Designing a small helical binder for a bacterial HotDog domain

A protein surface that joins a greasy helix to the edge of a β-sheet poses a mixed chemical problem. The nonpolar side chains need covering, while the exposed backbone groups need hydrogen-bond partners to replace the water they lose. The target here, a bacterial HotDog ACOT-type domain-containing protein, offered such a surface to a 70-residue minibinder.

Target sequence: MEYGTQRMVMYPHLNAAGILFGGVTLSWIVEDAIIFATNMLETNKIAAVKMSEVSFQSAANIGDILLSGVELVRTGTTSITVKCELRNKTTDKVLVQVDEIIIVALDFNKQPTKHKFAK

Starting binder: GLNPFEQFLKRVTERILGKEVPDEVVMEFAEFIDEVAMKAINGELPKDKPYDMKDLAKEFLKKRAEERNN

Computed backbone of the complex, before any changes:
Amino acid sequence: MEYGTQRMVMYPHLNAAGILFGGVTLSWIVEDAIIFATNMLETNKIAAVKMSEVSFQSAANIGDILLSGVELVRTGTTSITVKCELRNKTTDKVLVQVDEIIIVALDFNKQPTKHKFAK
Amino acid sequence: GLNPFEQFLKRVTERILGKEVPDEVVMEFAEFIDEVAMKAINGELPKDKPYDMKDLAKEFLKKRAEERNN
């Protein structure tokens, strides 16, 4: 797992219960997966098409420092699959783990296309 | 505009319904996901049971349809 992106939990990120909004956590995971795929495939014409094995494990509070990790799992003809997690550095706990995000490379008609590492 | 996660939510819901979905509905789905996450963290749902986002989308759309038809 490659960890690089860090974020601080701020007031706009909190839900009504005063803890980090679940949608914000998944937003950051997808953003980081997309960044990984963009850099690897050398194109931003890509889209996330599947997200599975999503596990909500712990909460985060204002001021917590989060560390995002991404790992390449497999490479297809038009797609790559990554595994992601969002880890709380402050509490040393995993917030959310997503074992499968499938990202597809797209042509100018927004149809799946072979990417640089196609097998 | 929608961020990449919200764009993903839009694609999933549109695929299930077979038609375009307003961004407002996508934001409602994000709220539903927060409710699921909160329940999982608080021990009200099985903590180690992973989710497929397609299944969550189906559950959200079913619940939404029931509320709008009442």

Every structure and binding outcome below is a prediction, with no affinity measurement behind it.

At the start, the binder's first helix laid F5 against the target's helix and F8 against the target strand at A48 to M51. Its second helix ran past target N15, I19, F21 and F56, and binder residues 50 to 53 followed the strand edge. Each mutant was built on, and compared with, the best design up to that point, called the reference. All swaps are in the binder.

1. A37M made predicted binding stronger. The alanine, in the second helix, had reached only target F56, whereas methionine also met target I19 and G22. Its long, flexible side chain probably filled nonpolar space that a methyl group left empty. This mutant became the reference.

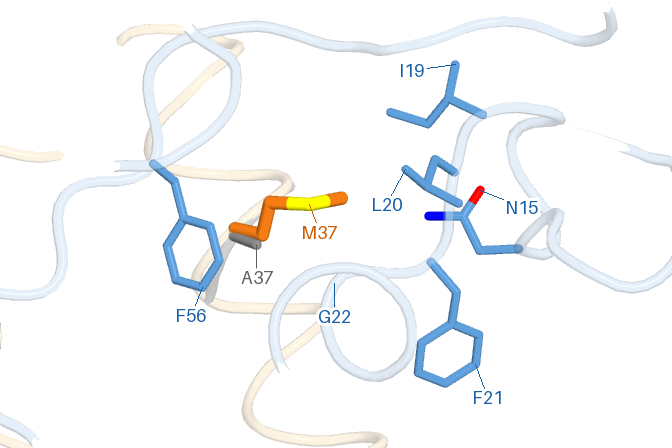
A37M near target I19, G22 and F56, with the old side chain in gray, the new one in orange and target residues in blue. Throughout, dashed lines are the polar contacts of just the one model drawn; some don't hold up in repeat predictions, and the text doesn't count them.

2. E31I/D34T/M37I was a far poorer predicted binder. All three swaps lay in the second helix. I31 lost the glutamate's contact with target F21, T34 kept a hydrogen bond to the backbone of target G22 but lost the one to N15, and I37 reached only target F56. Polar and nonpolar contacts disappeared together, so no single swap could be blamed.

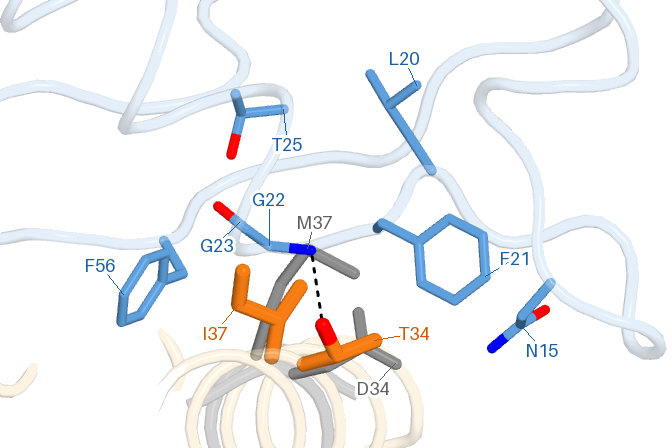
D34T and M37I with target N15, F21, G22 and F56.

3. With P4E/F5W/R11Y in the first helix, predicted binding was weaker. E4 brought a charge against nonpolar target I34, and W5 covered much the same patch as phenylalanine, minus target G23. Y11 leaned on target V49 in place of arginine's hydrogen bond to the A48 backbone. Any of these could have contributed.

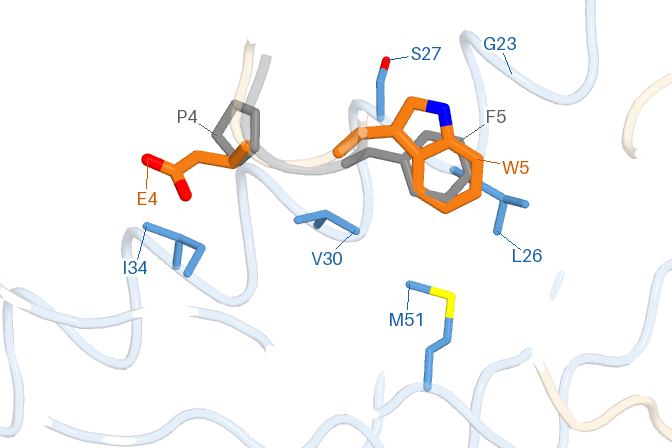
F5W and P4E with target L26, S27, V30, I34 and M51.

4. M37Y left predicted binding about the same. Tyrosine kept methionine's contacts with target I19, G22 and F56 and added a hydrogen bond to the backbone of target S58, while nearby contacts were reshuffled. The site apparently had room for a ring, but the extra bond brought no clear benefit, and M37 stayed.

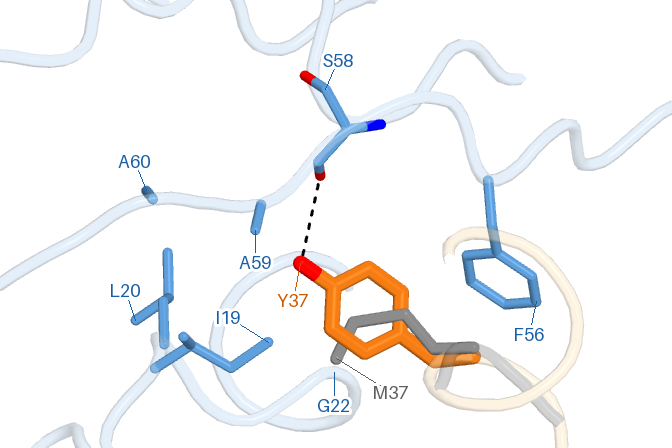
M37Y with target I19, G22, F56 and S58.

5. Y51H/M53I was predicted to bind about as well as the reference and was not kept. Loop residue 51 still paired its backbone with target E53 and V54. Residue 53, in the third helix, still bonded to the backbone of target M51 and touched M51 and V54. Main-chain hydrogen bonds can survive a change of side chain, which may explain the tolerance.

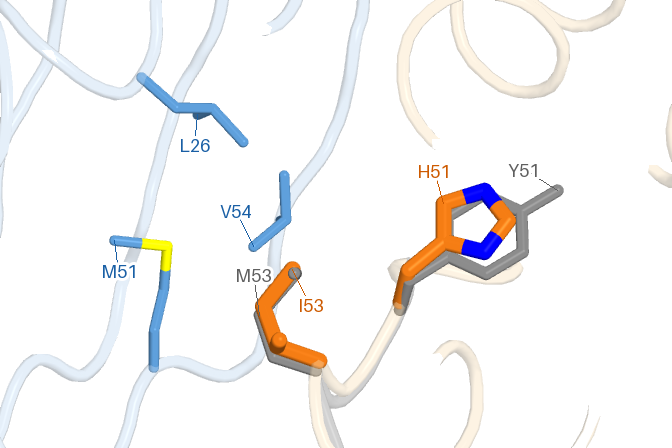
M53I and Y51H with target L26, M51 and V54.

6. E31T made no real difference to predicted binding. The glutamate had rested against target F21, and the shorter threonine only grazed it. That contact seemed to be worth little, and the reference was unchanged.

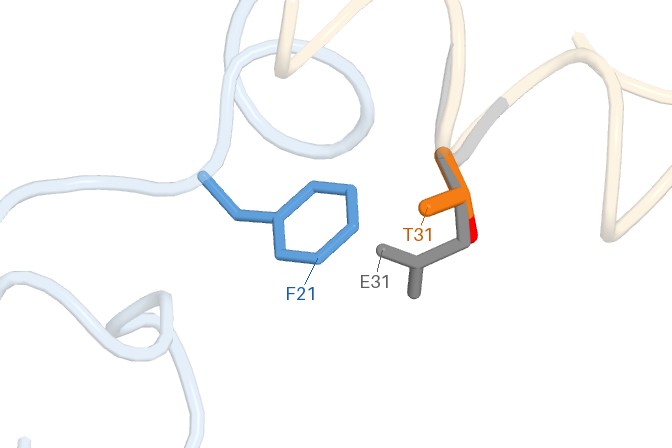
E31T beside target F21.

7. P4A/Y51F was a better predicted binder. Alanine, like proline, only brushed target V30 and I34. F51 kept the backbone pairing and gained a contact with target F56, although binder I41 lost its own contact there. Dropping the hydroxyl may have suited this nonpolar spot, or alanine may have altered the start of the first helix. Both swaps went into the new reference.

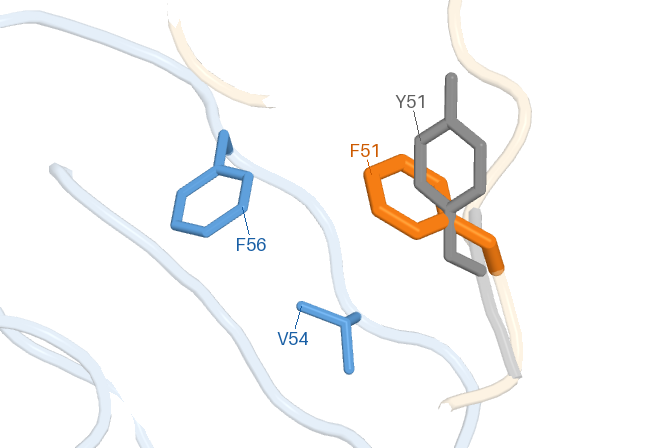
Y51F with target V54 and F56.

8. R11M/M53L was predicted to bind far worse. M11 exchanged arginine's hydrogen bond to the backbone of target A48 for a contact with V49, while L53 kept methionine's backbone bond and contact with target M51. These modest changes did not explain so large a drop.

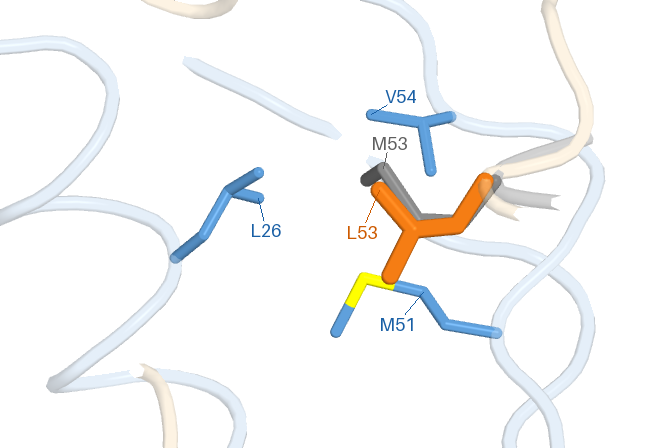
M53L with target L26, M51 and V54.

9. Predicted binding was much weaker for F51T/D52Q, in the loop along the strand edge. T51 lost the ring's contact with target F56 and the backbone bond to E53, keeping the one to V54. Q52 removed a negative charge close to target E53, but also gave up aspartate's hydrogen bond to that residue's backbone. Looser pairing with the strand may have outweighed any relief of repulsion.

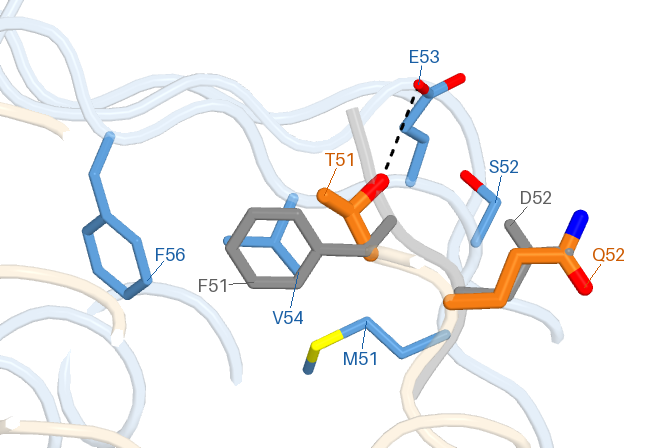
F51T and D52Q with target S52, E53, V54 and F56.

10. F8L/M38V came out level with the reference in predicted binding and was set aside. Leucine still covered target V49, K50 and M51, though no longer A48. In the second helix, V38 let go of target A17 and only skimmed N15 and I19. Smaller hydrophobic residues seemed adequate at both positions.

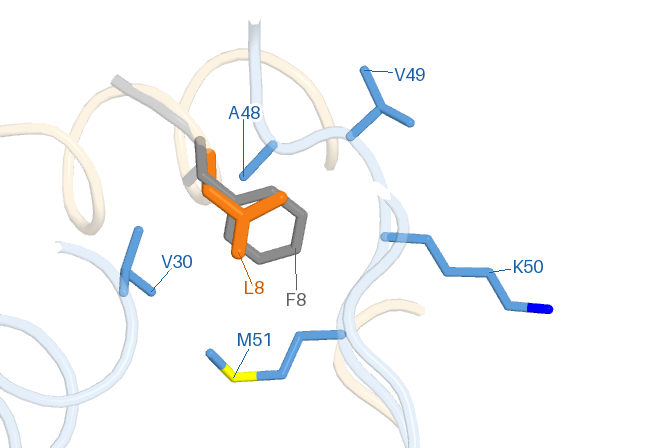
F8L with target A48, V49, K50 and M51.

11. R11V was a poorer predicted binder. Arginine had hydrogen-bonded to the backbone of target A48, and valine found no lasting partner. Binder N3 also lost its bond to target S27. Valine was probably too short to reach the strand, and its β-branched shape is generally unfavorable in a helix.

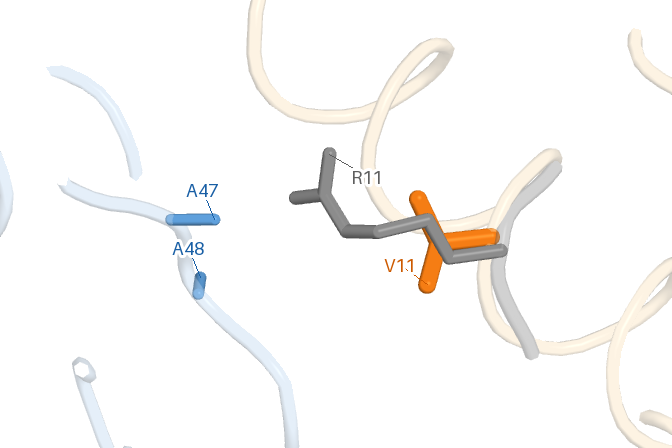
R11V near target A47 and A48.

12. F5I/F8Y/F51L weakened predicted binding sharply. I5 stayed on target L26, S27 and V30 but no longer reached M51. Y8 kept its contacts and added a hydrogen bond to the backbone of target M51, while L51 retained the strand pairing and touched target V54 and F56. The shorter reach at position 5 was a plausible cause, though the swaps were not separated.

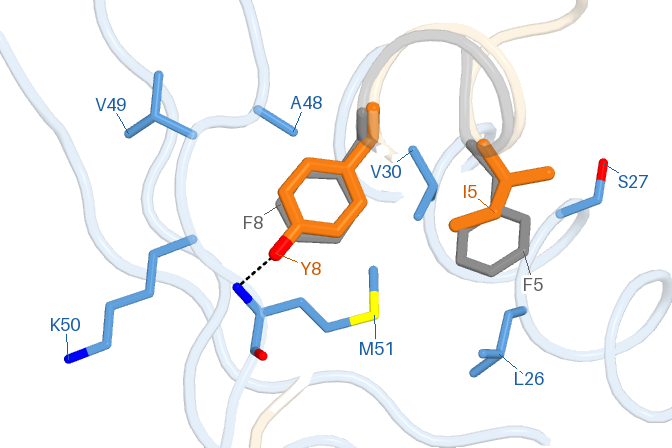
F5I and F8Y with target L26, V30, V49 and M51.

13. The E31I/D52T mutant was predicted to bind worse. I31 lost an already faint contact with target F21. T52 still touched target S52, but shed both the charge near E53 and the hydrogen bond to its backbone. As in mutant 9, removing the aspartate accompanied a decline, hinting that its bond was useful, though a second swap clouded both comparisons.

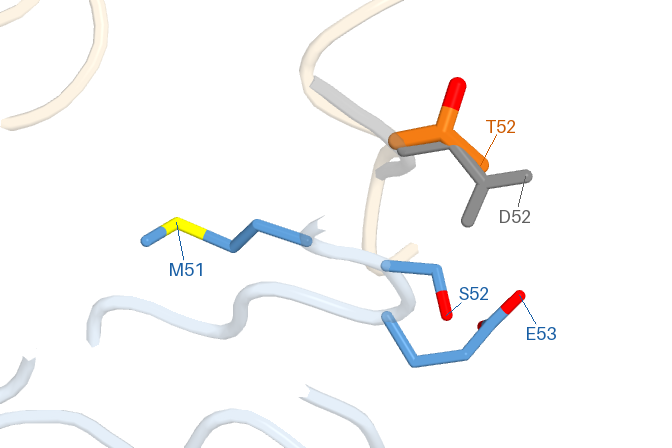
D52T with target M51, S52 and E53.

14. R11M/A30L/P50K gave stronger predicted binding. M11 again traded the bond to target A48 for contact with V49, and L30, in the second helix, grazed target G23 where alanine had grazed F21. In the loop, K50 kept proline's contact with target E53, lost S55 and formed a salt bridge with D99. Lysine was a reasonable match for this acidic patch, but the gain belonged to the set, which became the reference. R11M had also appeared in mutant 8, so the drop there probably involved M53L or the pairing of the two.

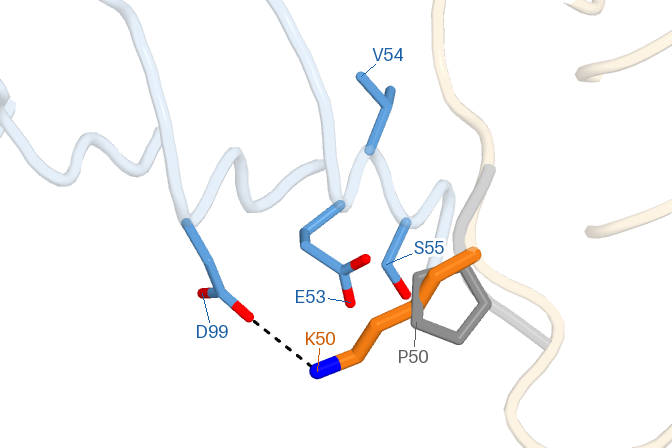
P50K with target E53, S55 and D99.

15. A4V/F5Y produced a poorer predicted binder. V4 pressed against target V30 and E31, and Y5 added target G23 to the phenylalanine's contacts, while binder N3 lost its bond to target S27. The extra bulk may have shifted the start of the helix, or the hydroxyl may have been costly to bury.

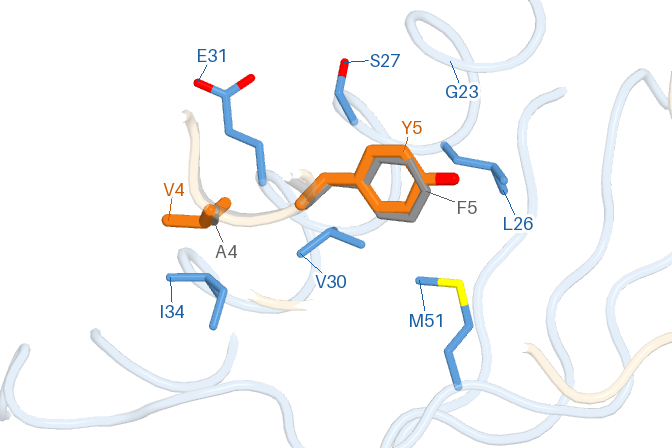
F5Y and A4V with target G23, S27, V30, E31 and M51.

16. Predicted binding hardly moved with K50V. Valine gave up the salt bridge to target D99 and lay against E53 and V54. Either the new nonpolar contact compensated, or the bridge had contributed little, as is common for exposed charge pairs. K50 stayed in the reference.

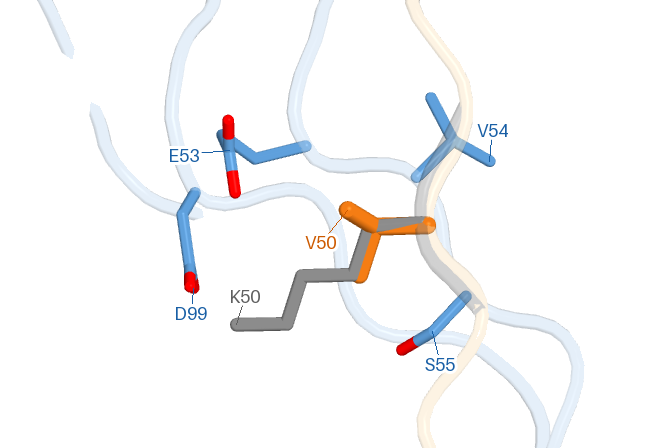
K50V with target E53, V54 and D99.

17. F8S/M38Y was predicted to bind much worse. Phenylalanine had covered the target strand from A48 to M51, and serine merely brushed A48. Y38 kept target A17 but lost I19. Since mutant 10 tolerated leucine at position 8 and little contact at 38, uncovering the strand was the likelier cause.

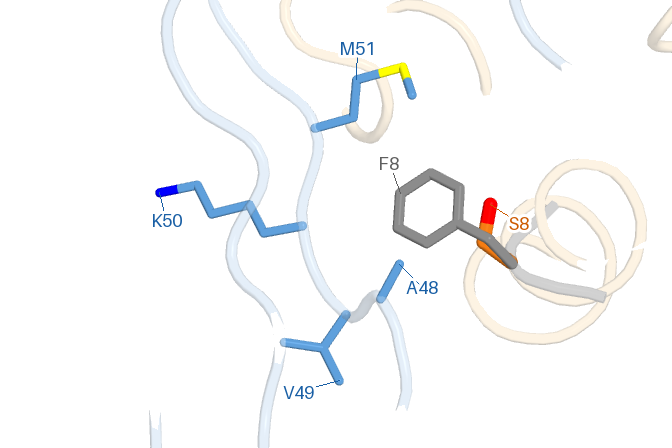
F8S with target A48, V49, K50 and M51.

18. For M11L/L30S/M37I, predicted binding was far weaker. L11 still met target V49, and S30 remained at the fringe near target F21 and G23. I37 kept target G22 and F56 but lost I19, and binder D34 and M38 lost contacts nearby. Isoleucine at 37 had also missed I19 in mutant 2, suggesting a poor fit, although it was never tested alone.

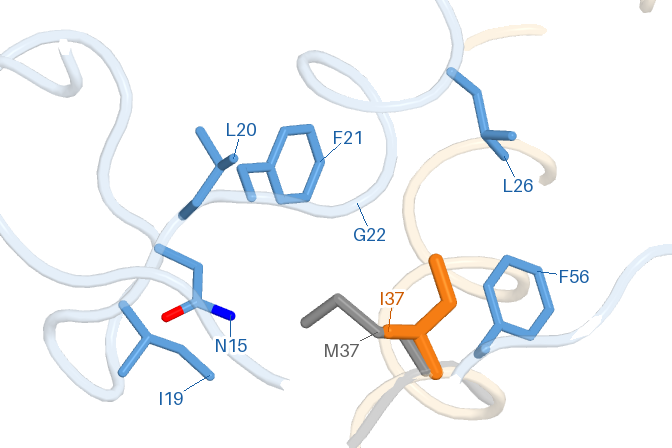
M37I with target I19, G22 and F56.

19. D34E had no clear effect on predicted binding. Glutamate preserved the hydrogen bonds to target N15 and the G22 backbone, along with the F21 contact, while binder M37 and M38 slipped off target I19 and A17, respectively. The carboxylate seemed able to serve at either length, and D34 was retained.

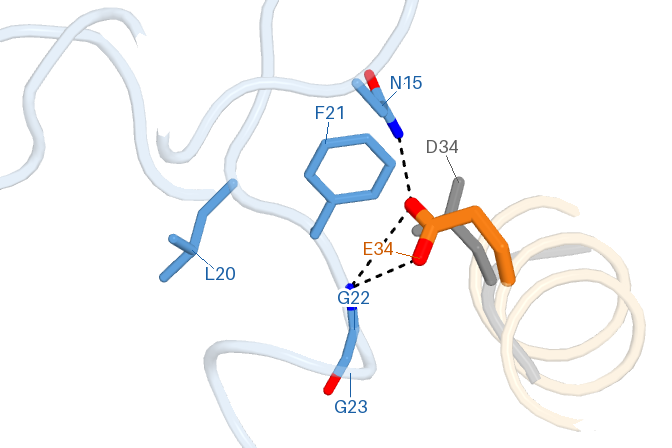
D34E with target N15, F21 and G22.

The best design overall was mutant 14, which carried P4A/R11M/A30L/A37M/P50K/Y51F. It was a far better predicted binder than the starting design, and its interface was modelled with confidence.

Final binder: GLNAFEQFLKMVTERILGKEVPDEVVMEFLEFIDEVMMKAINGELPKDKKFDMKDLAKEFLKKRAEERNN

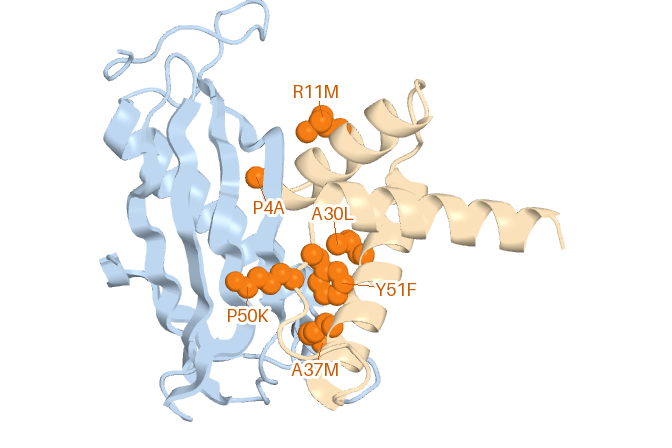
The final complex, with the target in pale blue, the binder in pale orange and side chains that differ from the start as orange spheres.

The predictions favored nonpolar cover over the target's helix and strand. Binder position 5 did best as phenylalanine, spanning target L26, V30 and M51, though its replacements always came with other swaps. Position 8 accepted phenylalanine or leucine over target V49 to M51. Position 37 gave the clearest lesson, preferring methionine or tyrosine, both long enough to join target I19 to F56. At position 11, arginine and methionine each reached the strand and appeared in improved designs.

The favored polar contacts were a carboxylate at binder position 34, facing target N15 and G22, and backbone pairing from positions 51 and 53 to the strand edge. The best design supported that pairing with F51, D52 and M53, and took lysine or valine equally well at 50.

The predictions argued against valine at 11 and, less directly, serine at 8, isoleucine at 37, leucine at 53, threonine at 51 and removal of D52. An added hydrogen bond or salt bridge was no guarantee of better predicted binding, so the safer course was to fill nonpolar space while keeping the strand pairing intact.